A tryptophan in a proline-rich loop marks one edge of the binding site on this target, a nucleoside-diphosphate-sugar epimerase from Marinimicrobium. Beside it lies a surface of leucines and phenylalanines, and beyond that a more polar region.

The target sequence is: MTIWIPGATGFVGRALMARLRADGQSVEPISRSASTVEGVTAHRISALGSLLSAGDTVVYCGGRAHVALTGSAEDELAAHRRANCEEPLAAARLASARGARRFVFVSSIKVNGERTEGVPFSERDTPQPEDAYGRSKWEGEQALWEHAQRAGMELVIVRPPLVYGPGVRANMATLMRAVGRGWPLPLASVRNKRSLVFVENLVDLLALCCTHPAAANEVFLVSDGRDLSTPELVRLMADAQGRTARLWPFPVPLLKLGAGFLGRRSMADRLCGSLQVSTDKVKNRLIWRPPFSVEEGLRRMVGDAGG

The starting minibinder has 66 residues, forming two helices and a long, acidic tail that ends in an aromatic stretch: MSEITPEEDAELRRLAERVAPGRSPAATEAVLNPFRVFILLLKANERLAASGDEDDDSGDYYFFGR

Co-folded model of the target and the binder:
């Protein structure tokens, strides 16, 4: 059984390639560009239609979280829809025509929503995506369900929250850098709870989803199992870098107001807000536990940063 | 290092003066500095997010991005 990985050059896809190669699995990367991933030359997506064998699995790690376009909101949504719905569906059609047993789709918690207020998201929630990214992922999930049911191919959906690890860009990397530079962050008064997932924990679950009988035709949320406030995250980042966190108290409504004056209210809301996910289903249905702690995941980010 | 424009700084100063009216210039700066650091953090994140044009789907940046 071979595992095919569209998006193998991306953050999650590279980590999954490394894990499956280390496990001795037959694994083939797929990329739009000519490249080598973990010593294996990447195929184009058409290889699913010509080289995939019956009983093979696809783990779709491709997609688009960032759109650096100068166009309108409609152009942005169209770009997200191509990457997060149309391309995965095309891949699923090629794979099922060759007799693929299972298609694992890496979706996003953004399908559920943008924030929680005391009750963690679960797989039972009605999806309420708010932005183009979340909407396109939800559309992709729906198209894949319809196709997989019609083709008799097993589908597995995994919706991670913010993924972190070596090589992550923006968000976590920005905060890590500010902490490493000793910036006095006015975040000590922030009271929130956020779920995160270390990339190696995510790929551990993805590997399990490739073969586990109980994963077939299910949606899973995932996290490290430890929800953090933003100040706790900053302290853990400082600890991983051998530093003491510089956290100063400041009224959170003033932070949001100041950001709002400068057109950045939504960024401030997300930094100070909550987003929790339940892991009850992965624990109970798959008997899955994250192999790495948040502390270990953050140390690995620092160890690989170089520098 | 012109990360905060003069116009942005003037707006933050007006906010600081409304929050703490009648304070000395030094006390006003003490309120301004946390605002400045916070805005610089948000702007730094924007620069890194804007420079990323990778097929990196599982890099969901909802933490303080879009």

All structures and outcomes here come from computation rather than experiment.

## Variant 1: E11D/N45S

With E11D/N45S, predicted binding is essentially unchanged, and the starting design remains the parent sequence. In the binder's first helix, the shorter Asp11 contacts target Phe261 instead of Leu262. In the second, Ser45 hydrogen-bonds to target Asn171 but loses the asparagine's bond to Thr174, which therefore seems dispensable.

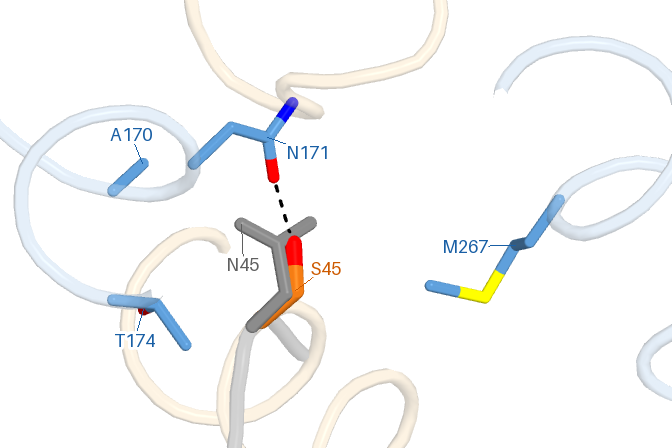
N45S is shown with the old side chain in gray, the new one in orange, and target Ala170, Asn171, Thr174 and Met267 in blue. These views use one predicted model apiece and draw its polar contacts as dashes; the discussion ignores those that don't recur across predictions.

## Variant 2: I39L/F63Y

I39L/F63Y is predicted to bind worse. The model cannot place this variant reliably, so only the old contacts offer clues. Ile39 in the binder's second helix rests against target Ala259 and Leu262, while Phe63 in its tail occupies a pocket including target Leu162, Leu175, Leu233 and Leu271. A tyrosine hydroxyl may be costly to bury there, though the altered branching at 39 could also be responsible.

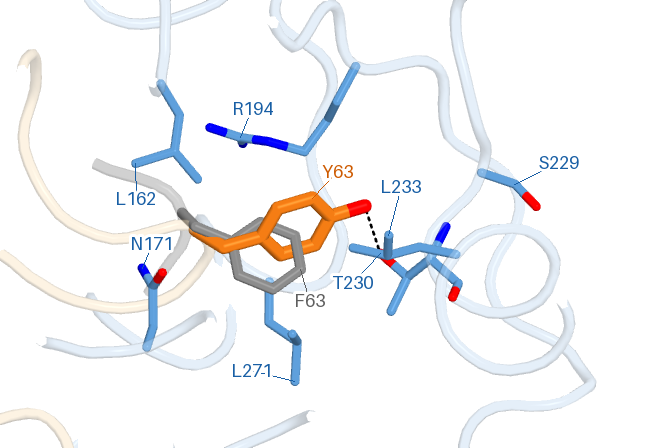
F63Y is shown among target Leu162, Asn171, Arg194, Leu233 and Leu271.

## Variant 3: K43W/D56V

K43W/D56V reduces predicted binding, and its modelled position is uncertain. Tryptophan removes a like-charge pairing between the binder's helical Lys43 and target Arg264, but adds considerable bulk. Valine cannot make the hydrogen bond from the tail's Asp56 to the backbone of target Phe11. Either mutation might account for the loss.

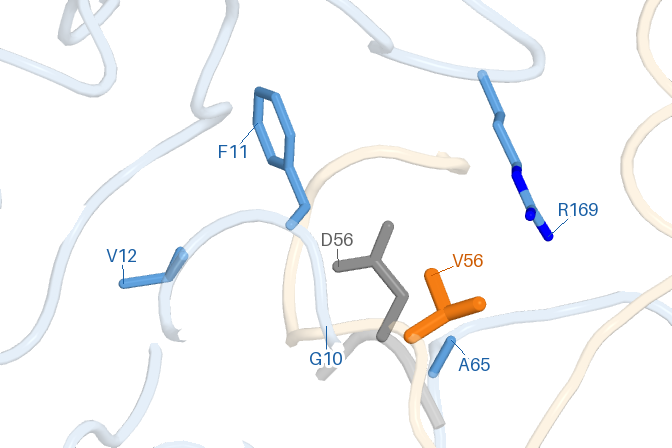
D56V appears beside target Gly10, Phe11, Val12 and Arg169.

## Variant 4: D56E/R66Y

Predicted affinity stays about level with D56E/R66Y. In the binder's tail, Glu56 leaves target Phe11 and only grazes Arg32, Gly63 and Arg64. The terminal residue, now tyrosine, trades a backbone hydrogen bond to target Arg270 for contact with His66. The bond to Phe11 is apparently not essential, at least while binder position 56 stays acidic.

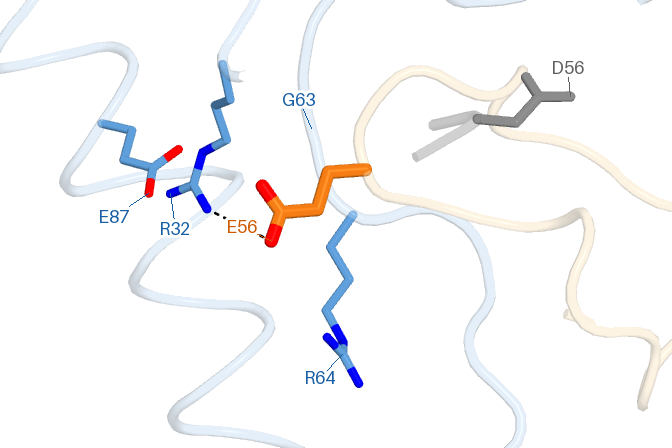
D56E is shown near target Arg32, Gly63 and Arg64, with the old binder laid onto the new pose.

## Variant 5: L15V/D55E

L15V/D55E is about as likely to bind as the parent sequence, by the model. Val15 in the first helix retains contact with target Leu257 and Phe261. The tail's longer Glu55 keeps the salt bridge to target Arg32 and adds hydrogen bonds to Thr9 and Ser31. These gains may be offset as binder Phe63 loses contact with target Leu175 and its backbone bond to Leu271.

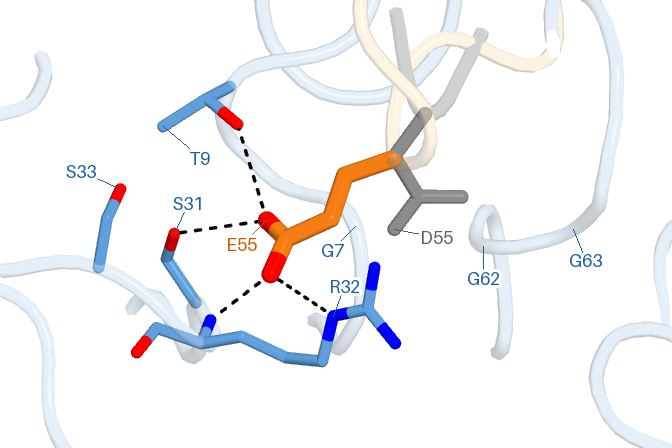
D55E is drawn with target Thr9, Ser31 and Arg32.

## Variant 6: N45S/F64E

N45S/F64E leaves predicted binding much the same. Binder Ser45 again bonds to target Asn171. In the tail, Glu64 abandons the phenylalanine's place against target Met267 and Leu271 for His66 and Arg270, and neighbouring Phe63 loses part of its pocket. The contacts do not clearly explain this tolerance, although new salt bridges to target Arg64 and Arg169 may compensate.

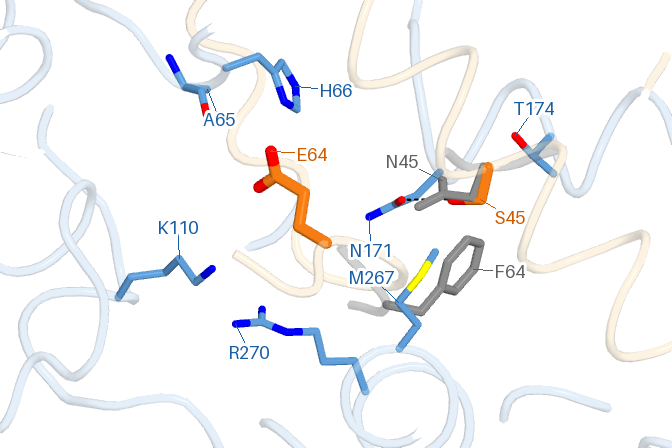
N45S/F64E is shown with target His66, Asn171, Met267 and Arg270, the old binder superimposed on the new pose.

## Variant 7: E8P/V37I

The modelled interface deteriorates with E8P/V37I, and no dependable arrangement emerges. Proline removes the salt bridge from binder Glu8 to target Arg264 and, lacking a backbone NH, may disturb the first helix. Val37 in the second helix only brushes the target's Trp183 loop, and whether isoleucine fits there is unresolved.

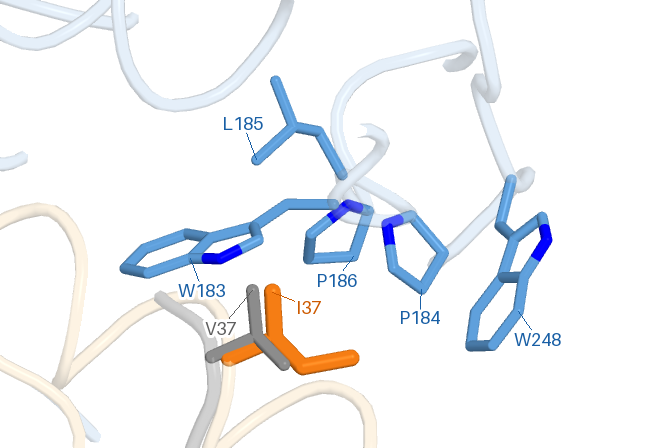
V37I appears beside target Trp183, Pro184, Leu185 and Pro186.

## Variant 8: G52Q/S58L

G52Q/S58L makes little difference to predicted affinity. Both tail positions go from glancing to closer contact, Gln52 with target Arg169 and Leu58 with target Phe11, while binder Gly65 loses its backbone bond to target Arg270. Larger side chains seem to fit here without a net benefit.

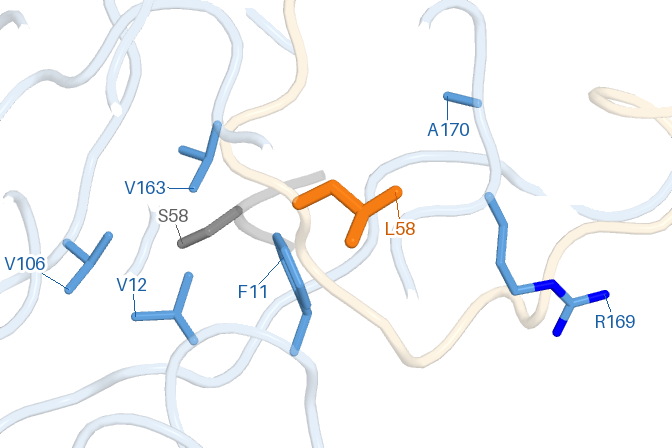
S58L is drawn with target Phe11, Val12 and Val163.

## Variant 9: P34F/L42A

Predicted affinity increases greatly with P34F/L42A, which becomes the parent sequence. In the binder's second helix, Pro34 touched target Pro186 and Phe250; Phe34 keeps Pro186 and reaches Leu187, Leu255 and Leu271. Ala42 largely gives up the leucine's contacts with target Arg264 and Met267.

The binder also shifts, bringing its Val19 against target Phe250 and breaking its Glu8 salt bridge. An aromatic ring among leucines, together with the removal of a helical proline, plausibly explains the gain, but the smaller residue at 42 may help permit the shift.

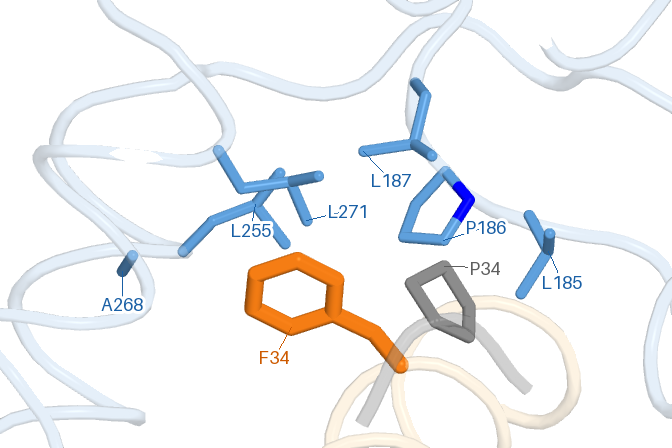
P34F is shown with target Pro186, Leu187, Leu255 and Leu271, the old binder overlaid on the new pose.

## Variant 10: N45L/E54D

By the model, N45L/E54D is less likely to bind than the new parent sequence. Leu45 in the second helix settles against target His66, which asparagine only skimmed. The tail's Asp54 still touches target Arg32 but loses glutamate's hydrogen bonds to Ser31 and the Arg32 backbone. Shorter reach at 54, or a greasy residue in the fairly polar surroundings of 45, could be the cause.

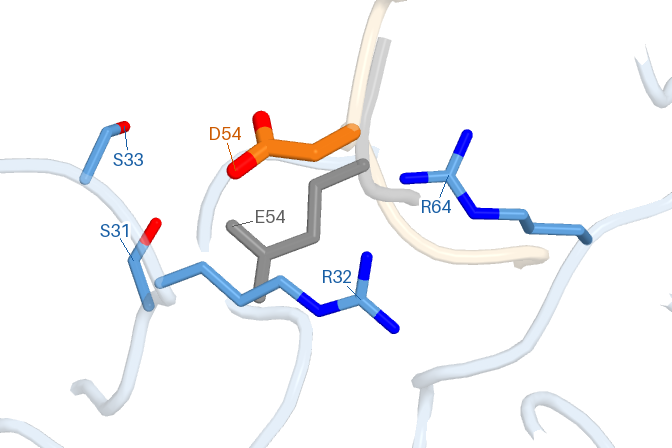
E54D appears with target Ser31, Arg32, Ser33 and Arg64.

## Variant 11: F35T/D60L

Predicted affinity decreases with F35T/D60L. In the second helix, the smaller Thr35 keeps contact with target Leu262 but loses Gly258. The tail's Asp60 hydrogen-bonded to the backbone of target Ala170 and Asn171; a leucine side chain cannot, and it lies against target Val12, Val106 and Pro160 instead. The new contacts apparently do not repay the lost aromatic and polar ones.

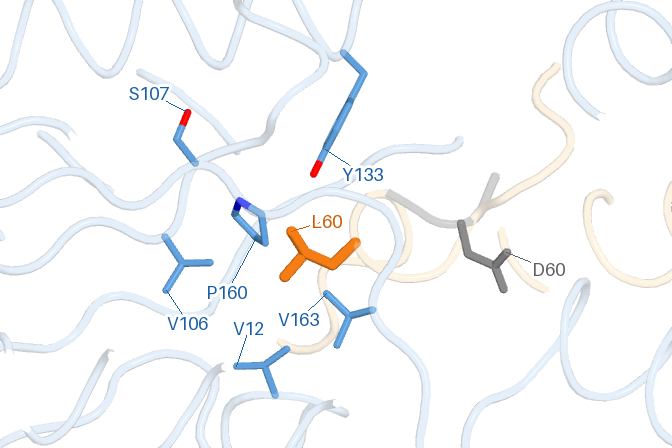
D60L is shown near target Val12, Val106, Pro160 and Val163, with the old binder laid onto the new pose.

## Variant 12: F34P/F64M

F34P/F64M is predicted to bind far worse. The restored Pro34 touches target Pro186, Trp248 and Phe250 but misses the leucines, and binder Val19 and Ala20 lose Phe250. In the tail, Met64 retains target Asn171 but loses Leu271 and a backbone bond to Met267. Since Ala42 is still present, and replacing Phe64 was tolerated in the starting design, losing Phe34 is the likelier cause, though it is not isolated.

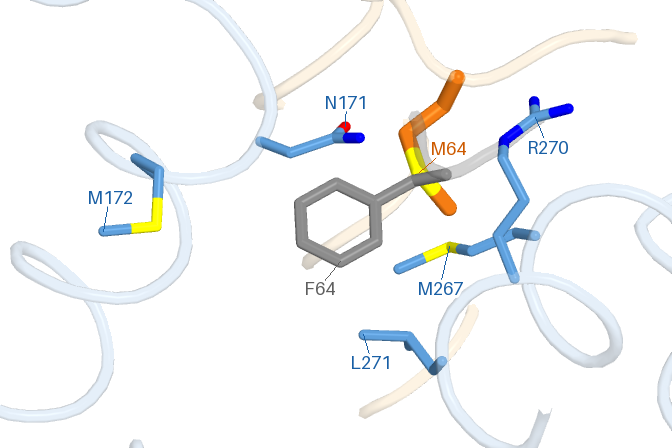
F64M is drawn with target Asn171, Met267 and Leu271.

## Variant 13: L41S/A42E

The modelled interface improves with L41S/A42E, and both mutations pass into the parent sequence. In the second helix, Ser41 keeps the leucine's contacts with target Asn171 and Thr174, polar neighbours that may suit a hydroxyl. Glu42 forms a salt bridge with target Arg264, which alanine scarcely reached, and binder Asn45 gains a hydrogen bond to target Asn171. Charge pairing is an appealing explanation, but either mutation may contribute.

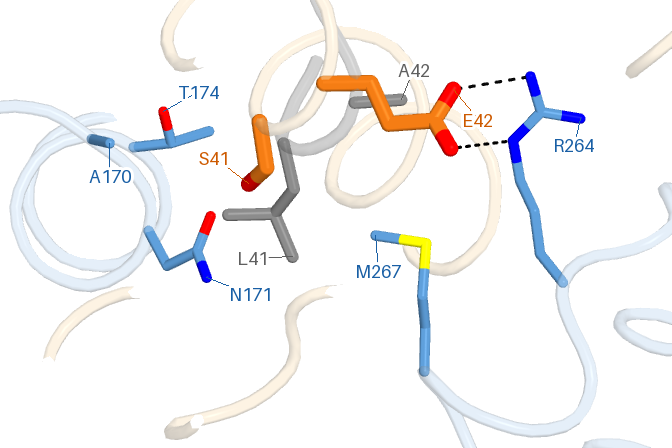
L41S/A42E appears with target Asn171, Thr174, Arg264 and Met267.

## Variant 14: N45S/E54D

Predicted binding is roughly unchanged by N45S/E54D, so the parent sequence stands. The binder's helical Ser45 loses the hydrogen bond to target Asn171, and Asp54 in its tail loses the one to target Ser31, while binder Phe38 and Leu48 gain contacts. This hints that leucine at 45 was the greater problem in variant 10, although the parent sequences differ.

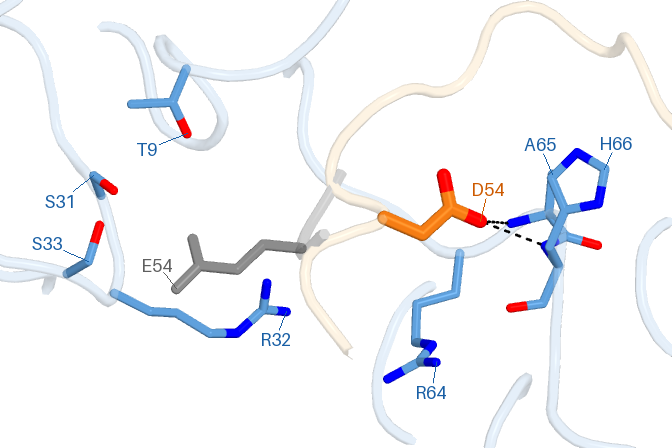
E54D is shown near target Ser31, Arg32 and Arg64.

## The best design and what the target favors

Variant 13 is the best overall, carrying P34F/L41S/L42E relative to the start, and it is predicted to bind far better than that design: MSEITPEEDAELRRLAERVAPGRSPAATEAVLNFFRVFILSEKANERLAASGDEDDDSGDYYFFGR

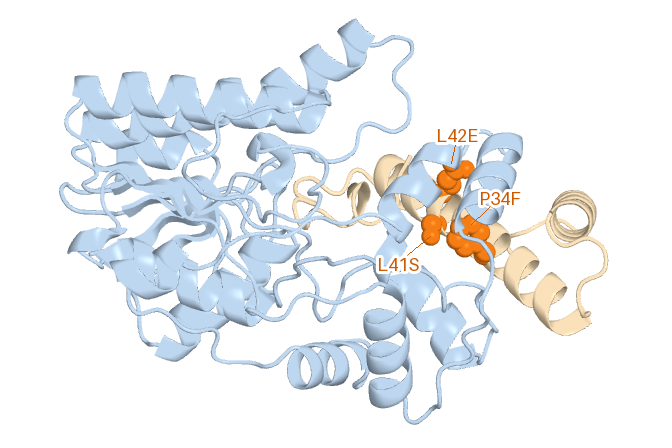
The final complex shows the target in pale blue and the binder in pale orange, with side chains that differ from the start as orange spheres.

The predictions favor a hydrophobic helical face, above all a large aromatic at binder position 34 against target Leu187, Leu255 and Leu271, supported by binder Leu15, Val19, Phe35 and Phe38. Binder residues 33, 36, 37 and 40 cover target Trp183. Further along the helix, a small polar residue at 41 and an acid at 42, facing target Arg264, are favored as a pair.

In the binder's tail, the models support keeping Phe63 in its leucine-lined pocket and Asp60 against the target backbone around Asn171, while positions 52, 55, 58 and 66 appear more forgiving in the starting design. They argue against proline at 8 or 34, a small residue at 35, and hydrophobic replacements at 45, 56 or 60. Every variant pairs two mutations, so each of these single-position preferences remains an inference.